Minibinder design against a pyridoxamine 5'-phosphate oxidase family protein

Target sequence: MTTRSNDHAVADRAAKIIRGAGYLSLATATPEEGPWAAQLQYAWFTNPFRLVVGSAVASRHFRDIATTGLAAATISTLPGTPHGLDGLQLRGPCWPLTGPELEATAPPFYAQMFPDAADAQAHALPLEELDGPGPQRLLACQPSEVWILDLDRWERDGVSARRALNIASIEDALGEVSADV

Starting binder, 65 residues: MDLDDEELMRFLDELEEEYKNGDDPYSFFAYQAAKRGKKSLKNGDYDKAAEIAEYLYDYYLRSRR

Folding the sequences together gives this model.
């Protein structure tokens, strides 16, 4: 097995986690208040690879992101492997979607959250609730770093470790899903 | 659901306020659904508003367990 072949298999595993989990744990921080964690439901997109979550403006994680522009997250599945948990650790820029970016992202965001069109329609609101003086936002997180459990290492050597993933490989495994629909 | 229009609006108002600033996994969507239910009721579509309210009530109970 070549390094390229192994990377493809690991990217496929990451794509399965992303498509199947539906929820992430978001980690944020500021120098003054320290770390915070929140559990959020996410949509995912490609070109570029992004996670998008809904958030109240009043939430701690929103205010942390408004201050720092950064977050980390974990995405986990249970059962994920014959040995238990599988999951991703990721970090990168995060920002609230506004204007044209929000307009492009909100419809497909709801479609992912609610595959039943009636449910999606029941939860969709005018974009003004998600922008300007509105009390909520969609937050985009664009990972610059993603890690996954190195299962081969664990099975071979009993070592619990993570390996870094190539973002382009993750996008290829996820296929063509864009915020621009 | 056996609520009249005024009772249903008040129920949806209460759900909206409950979820408006919540940071739990479901509050974002519950807030938005409550506002849509109120709009449906204001537009005279009681059946749609009641459907949303029943969904939010069942969802709320399960999320609190």
């Amino acid at each position: 097995m070549t390094t390229r072949s192994n990377d493809h298999a690991v990217a496929d595993r990451a794509a399965k986690i992303i498509r199947g989990a539906g929820y992430l744990s978001l980690a944020t921080a500021t120098p003054e208040e320290g770390p915070w964690a929140a559990q959020l439901q996410y949509a995912w997109f490609t070109n570029p690879f992004r996670l998008v979550v809904g958030s109240a403006v009043a939430s701690r994680h929103f205010r942390d992101i408004a201050t720092t522009g950064l977050a980390a997250a974990t995405i986990s599945t249970l059962p994920g492997t014959p040995h238990g948990l599988d999951g991703l650790q990721l970090r990168g820029p995060c920002w609230p979607l506004t204007g044209p970016e929000l307009e492009a992202t909100a419809p497909p965001f709801y479609a992912q959250m609610f595959p039943d069109a009636a449910d999606a329609q029941a939860h969709a609101l005018p974009l003004e609730e998600l922008d300007g003086p509105g009390p909520q936002r969609l937050l985009a997180c664009q990972p610059s770093e993603v890690w996954i459990l190195d299962l081969d290492r664990w099975e071979r050597d009993g070592v619990s470790a993570r390996r870094a993933l190539n973002i382009a490989s993750i996008e290829d495994a996820l296929g063509e899903v864009s915020a621009d629909v | 659901m056996d609520l009249d229009d005024e009772e249903l609006m008040r129920f949806l108002d209460e759900l909206e306020e409950e979820y408006k600033n919540g940071d739990d996994p479901y509050s974002f969507f519950a807030y938005q659904a409550a506002k849509r239910g109120k709009k449906s009721l204001k537009n005279g579509d009681y059946d749609k508003a009641a459907e949303i309210a029943e969904y939010l009530y069942d969802y709320y109970l399960r999320s609190r367990r």

The site on this oxidase family protein combines a largely hydrophobic patch (target F109, Y110, M113, F114, L130 and L138) with a rim running from target Q121 to E129. Below, target residues are always marked as such, and all others are the binder's.

At the start, the binder's second helix sets F28 and F29 against the patch, while Y31, Q32, K35 and R36 make polar contacts nearby. N21 and P25 reach the target from the preceding loop, and Y55 from helix 3. Binding was never measured: all structures and outcomes here are computed predictions.

Round 1. F28→V, in helix 2, is flagged for a predicted loss of affinity. The phenylalanine lies against target G54, S55, F109, L130, Q136 and L138, whereas the valine variant cannot be placed reliably. A short, branched side chain probably cannot fill this pocket.

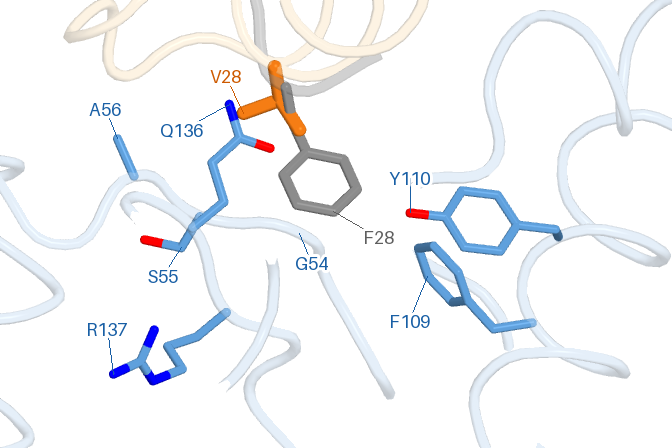
F28→V near target G54, F109 and Q136, with the old side chain gray, the new one orange and target residues blue. Only one of the repeated predictions is pictured each time, with dashes for its possible hydrogen bonds; the text counts only contacts that most of the models share.

Round 2. F28→L, A33→S and I52→H versus the running best: weaker predicted binding. Beforehand, F28 fills its pocket, A33 grazes target A122 and H123, and I52 in helix 3 has no stable contact. The variant's position is uncertain, and the loss cannot be assigned to any one mutation.

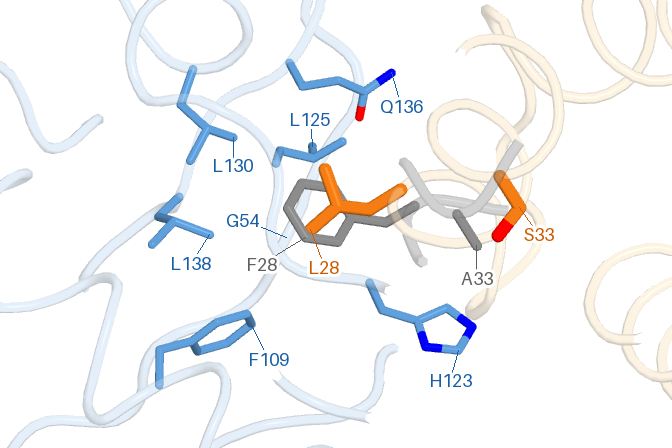
F28→L and A33→S, with target F109, H123, L130 and L138.

Round 3. Relative to the running best, E51→K strengthens the modelled association and is kept. Neither side chain at this helix 3 position steadily touches the target, and K35 loses its contact with target L125. The charge reversal may matter, but the contacts do not explain the gain.

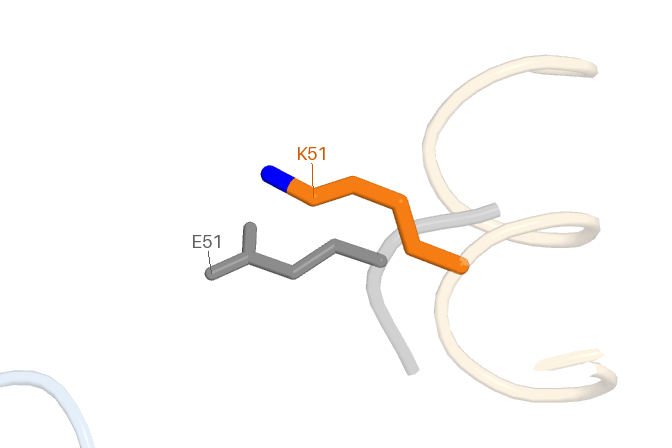
E51→K, with no target residue near enough to draw.

Round 4. Benchmarked against the running best, F28→Y ranks far lower for predicted binding. F28 has its pocket contacts and a backbone hydrogen bond to target Q136; with tyrosine, no dependable complex emerges. The added hydroxyl is plausibly hard to accommodate in such nonpolar surroundings.

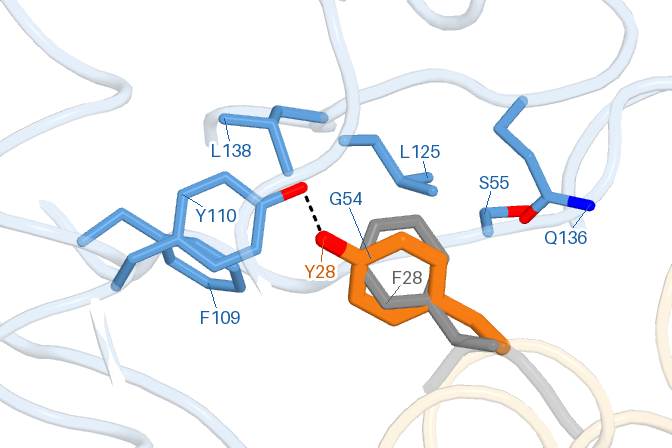
F28→Y among target G54, F109, Y110 and L138.

Round 5. In the R36→N variant, the binder's predicted hold is stronger, and the mutation is carried forward. From helix 2, arginine hydrogen-bonds to the backbone of target A122. Asparagine keeps that bond and adds one to the backbone of target A124, while F29 and Q32 gain contact with target H123, and K35 with target L125. The compact amide may let the helix settle closer to the rim.

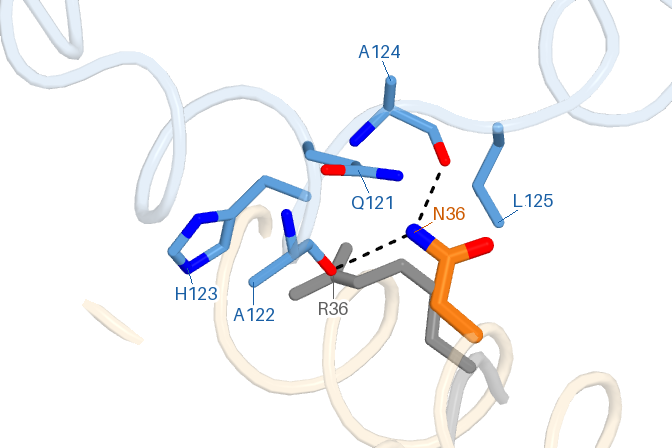
R36→N beside target Q121 through L125.

Round 6. For D23→L, F29→I and Q32→D together, the computed call is much weaker binding. In the running best, loop residue D23 only brushes the target, F29 nestles among target F109, Y110, M113, F114 and H123, and Q32 hydrogen-bonds to target Y110 and Q136. The variant has no trustworthy placement. Losing the ring or burying a charge could each be costly, but their effects are not separated.

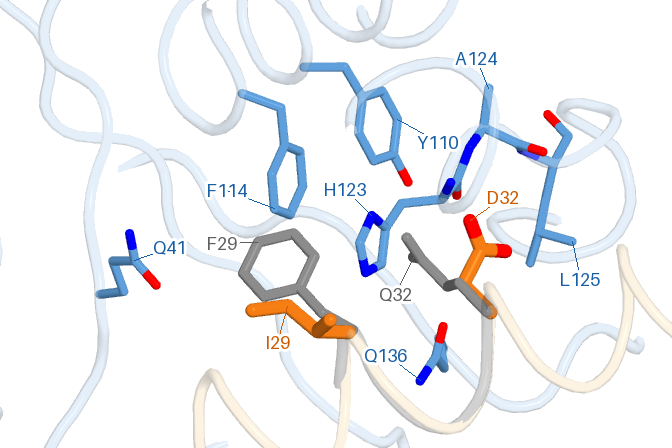
F29→I and Q32→D laid onto the earlier design's pose, near target Y110, F114 and Q136.

Round 7. Q32→H is flagged for a large predicted loss of affinity. Glutamine bonds to target Y110 and Q136 and lies against target H123 and L125; the histidine variant finds no convincing fit. A rigid ring may be awkward in this space.

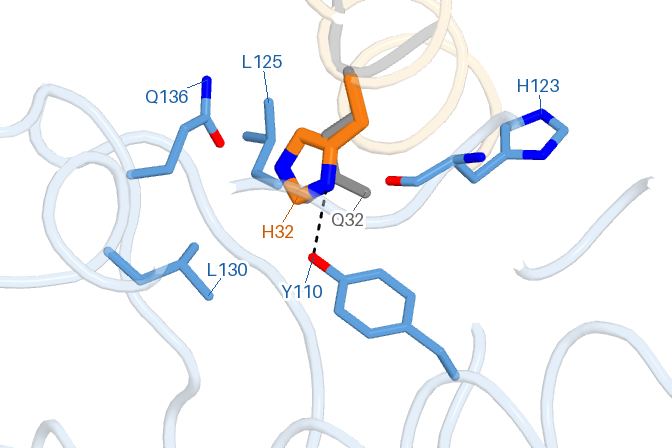
Q32→H with target Y110, H123, L125 and Q136.

Round 8. I52→L versus the running best: stronger predicted binding, so it is adopted. Isoleucine only skims target A122, whereas leucine rests against target A122 and H123. Moving the branch point outward seems to suit the rim. Elsewhere, a backbone hydrogen bond to target Q136 passes from F28 to K20, and F29 loses contact with target Y110 and H123, so the effect may not be purely local.

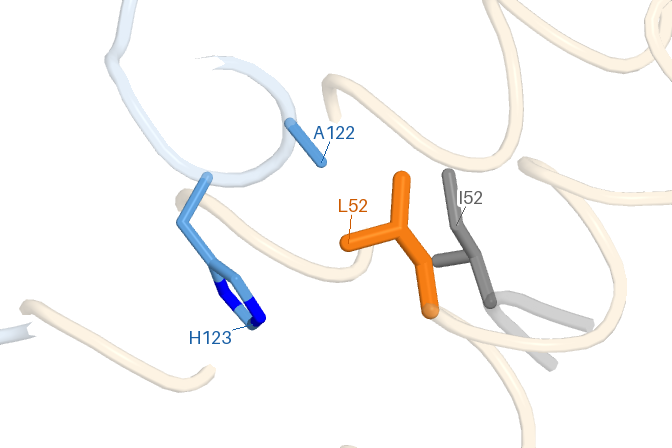
I52→L beside target A122 and H123.

Round 9. Relative to the running best, Q32→N leaves the modelled association about the same and is not kept. The shorter amide retains the hydrogen bond to target Y110 and contact with target L125, giving up target H123 at no evident cost.

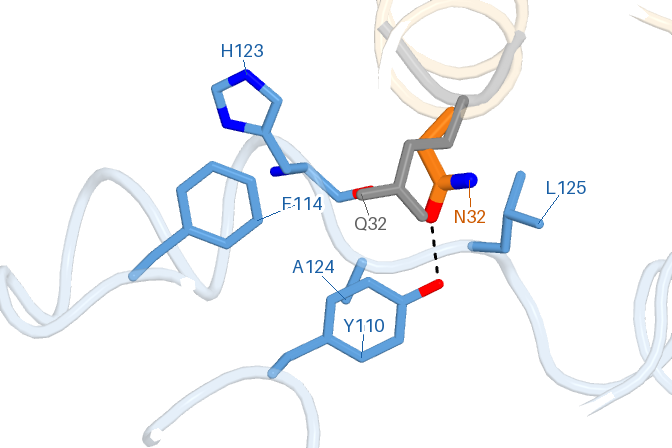
Q32→N near target Y110, H123 and L125.

Round 10. Benchmarked against the running best, the variant with N21→Q, Q32→A and Y55→E ranks higher for predicted binding, and all three are retained. Position 21 still touches target A58. Alanine gives up the hydrogen bond to target Y110 but stays against target H123 and L125, while F28 and F29 both gain contact with that tyrosine. Position 55 trades packing against target F114 and H123 for a hydrogen bond to the histidine. Alanine may make room for the neighbouring rings, though this round cannot apportion credit.

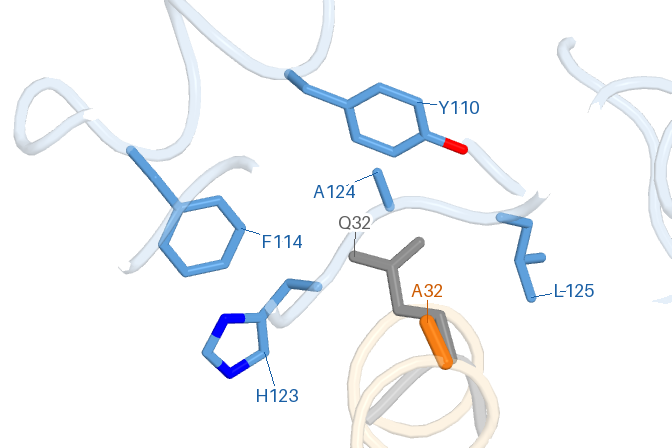
Q32→A with target Y110, H123 and L125.

Round 11. In the variant with D24→H, F28→Y and L52→H, the predicted hold is far weaker. Position 24 loses its faint contact with target Q39, and position 52 still touches target A122. Tyrosine occupies the pocket and hydrogen-bonds to target Y110, but Q21 and Y31 lose packing, and E55 comes near the like charge of target D119. Round 4 makes tyrosine a suspect, despite its new bond.

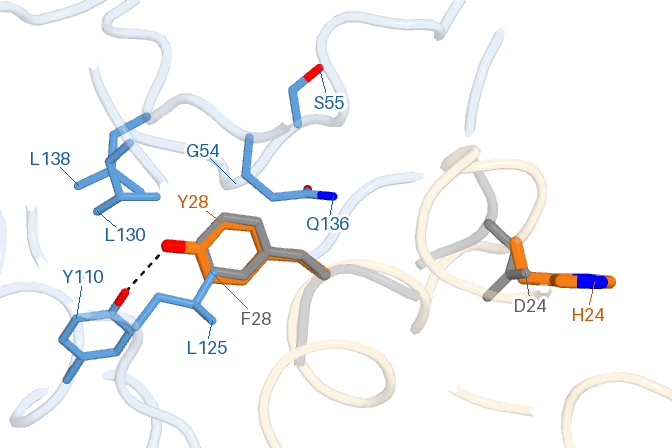
F28→Y and D24→H, with target G54, Y110, L130 and L138.

Round 12. For A32→N, the computed call is much weaker binding. Asparagine restores the hydrogen bond to target Y110 but loses target H123, and F29 loses contact with both. Since asparagine matches glutamine in round 9, this suggests that alanine contributes to the gain in round 10, perhaps because the surrounding packing is worth more than the bond.

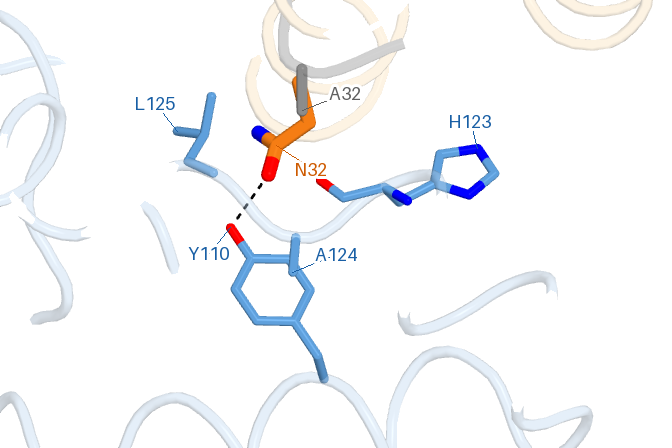
A32→N beside target Y110, H123 and L125.

Round 13. Y31→V, A32→H and E55→S are together flagged for a predicted loss of affinity. Y31 hydrogen-bonds to target E129 and spreads over target L125, P135 and Q136; valine scarcely reaches the last of these. Histidine adds a bond to target Y110, serine preserves the one to target H123, and K20 loses its contacts. Either the missing ring at 31 or the bulk at 32 could be responsible.

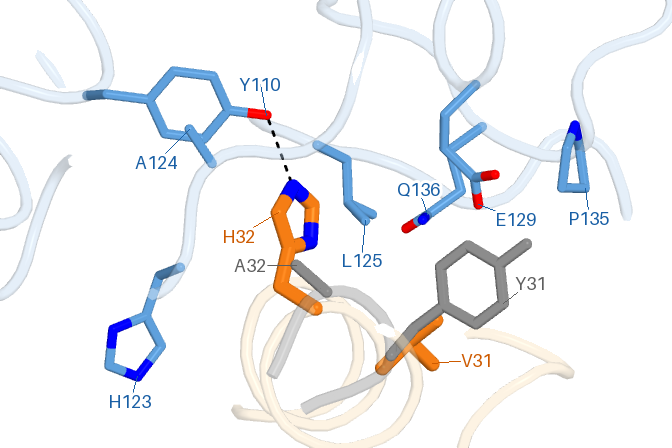
A32→H and Y31→V, with target Y110, E129, P135 and Q136.

Round 14. N36→L versus the running best: weaker predicted binding. Asparagine now hydrogen-bonds to the backbone of target Q121, A122 and A124. Leucine, similar in size, lies against target H123 and A124 but has no polar group to make those bonds, which probably explains the loss.

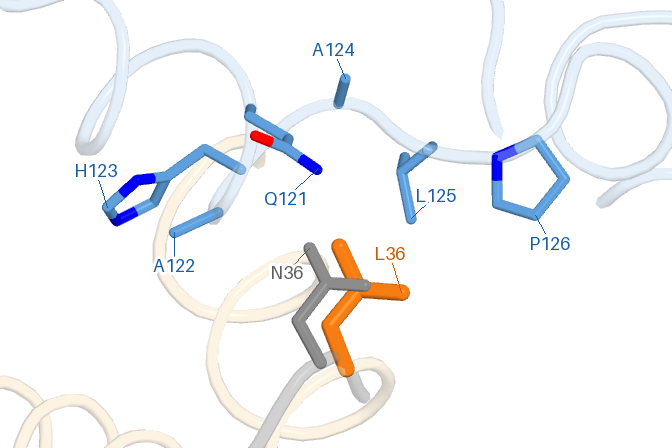
N36→L along target Q121 through P126.

Round 15. Relative to the running best, Q21→M does not appreciably alter the modelled association, and glutamine stays. Both side chains touch target A58, suggesting that this loop contact does not need an amide.

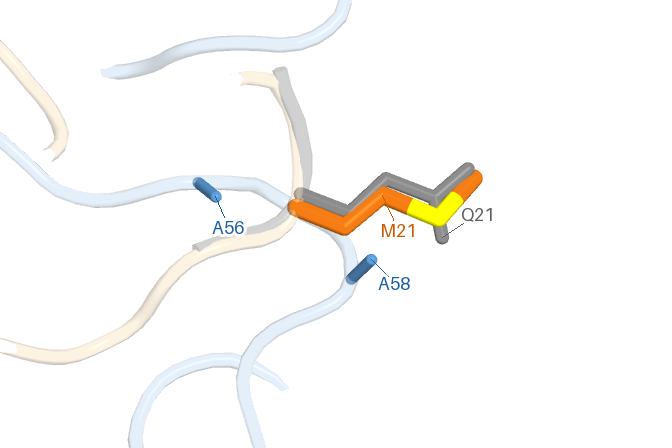
Q21→M near target A56 and A58.

Round 16. Benchmarked against the running best, F28→M ranks about equally for predicted binding, and phenylalanine stays. Methionine keeps target G54, L125, Q136 and L138, and exchanges target S55, Y110 and L130 for target F109. A long, flexible, nonpolar chain can apparently stand in for the ring.

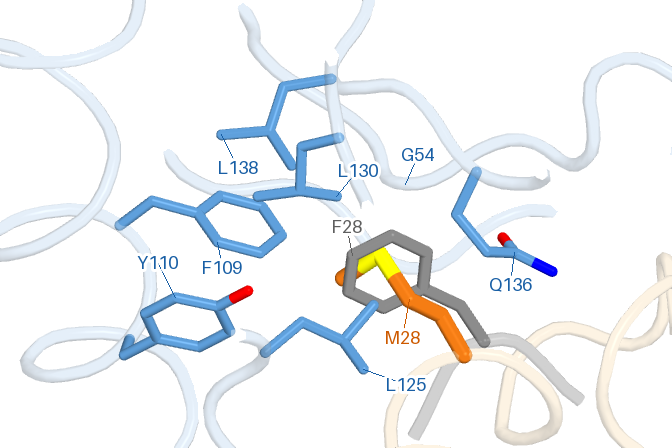
F28→M among target G54, F109, L125 and L138.

Round 17. In the D23→S variant, the predicted hold is essentially unchanged, and the mutation is set aside. Both residues make only glancing contact around target Q39, S59 and H61, so the charge seems to contribute little.

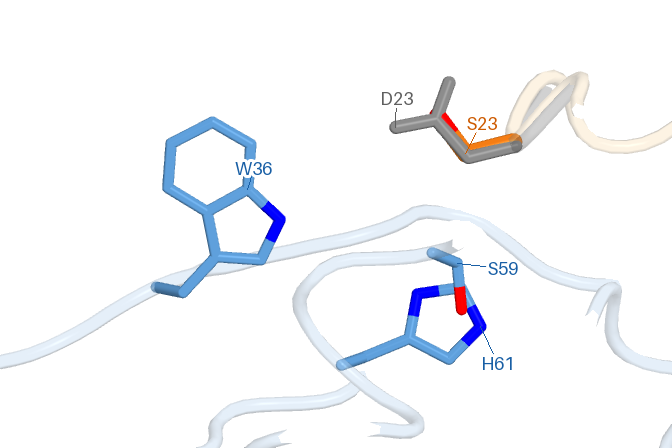
D23→S near target W36, S59 and H61.

The best design overall comes from round 10 and carries N21→Q, Q32→A, R36→N, E51→K, I52→L and Y55→E. It ranks far above the start for predicted binding, with a confidently modelled interface.

Final sequence: MDLDDEELMRFLDELEEEYKQGDDPYSFFAYAAAKNGKKSLKNGDYDKAAKLAEELYDYYLRSRR

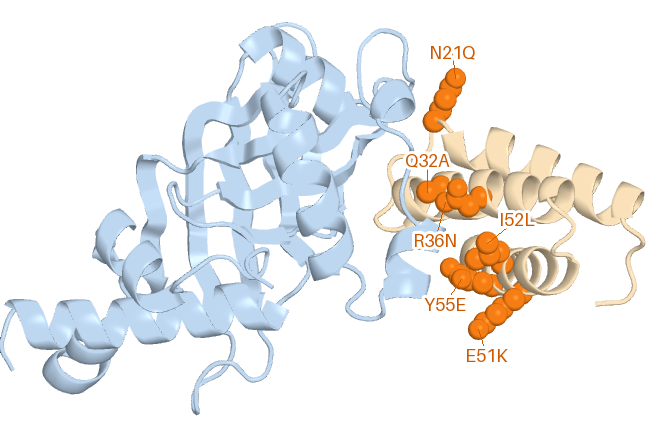
The final complex, with the target pale blue, the binder pale orange and side chains that differ from the start as orange spheres.

Against this target, the predictions favor a hydrophobic centre on helix 2. Position 28 suits phenylalanine or methionine, and position 32 does best with alanine among the residues tried. F29 covers the adjoining patch, while Y31 hydrogen-bonds and K35 forms a salt bridge to target E129, although none of these three is tested alone.

At the rim, the predictions favor asparagine at 36 to bond with the target backbone, and leucine at 52 against target A122. Lysine at 51 helps for unclear reasons, and glutamate at 55 is supported only in combination. Loop positions 21 and 23 appear tolerant. The choices to avoid, by these predictions, are valine or tyrosine at 28, larger polar side chains at 32, and a nonpolar replacement for the amide at 36.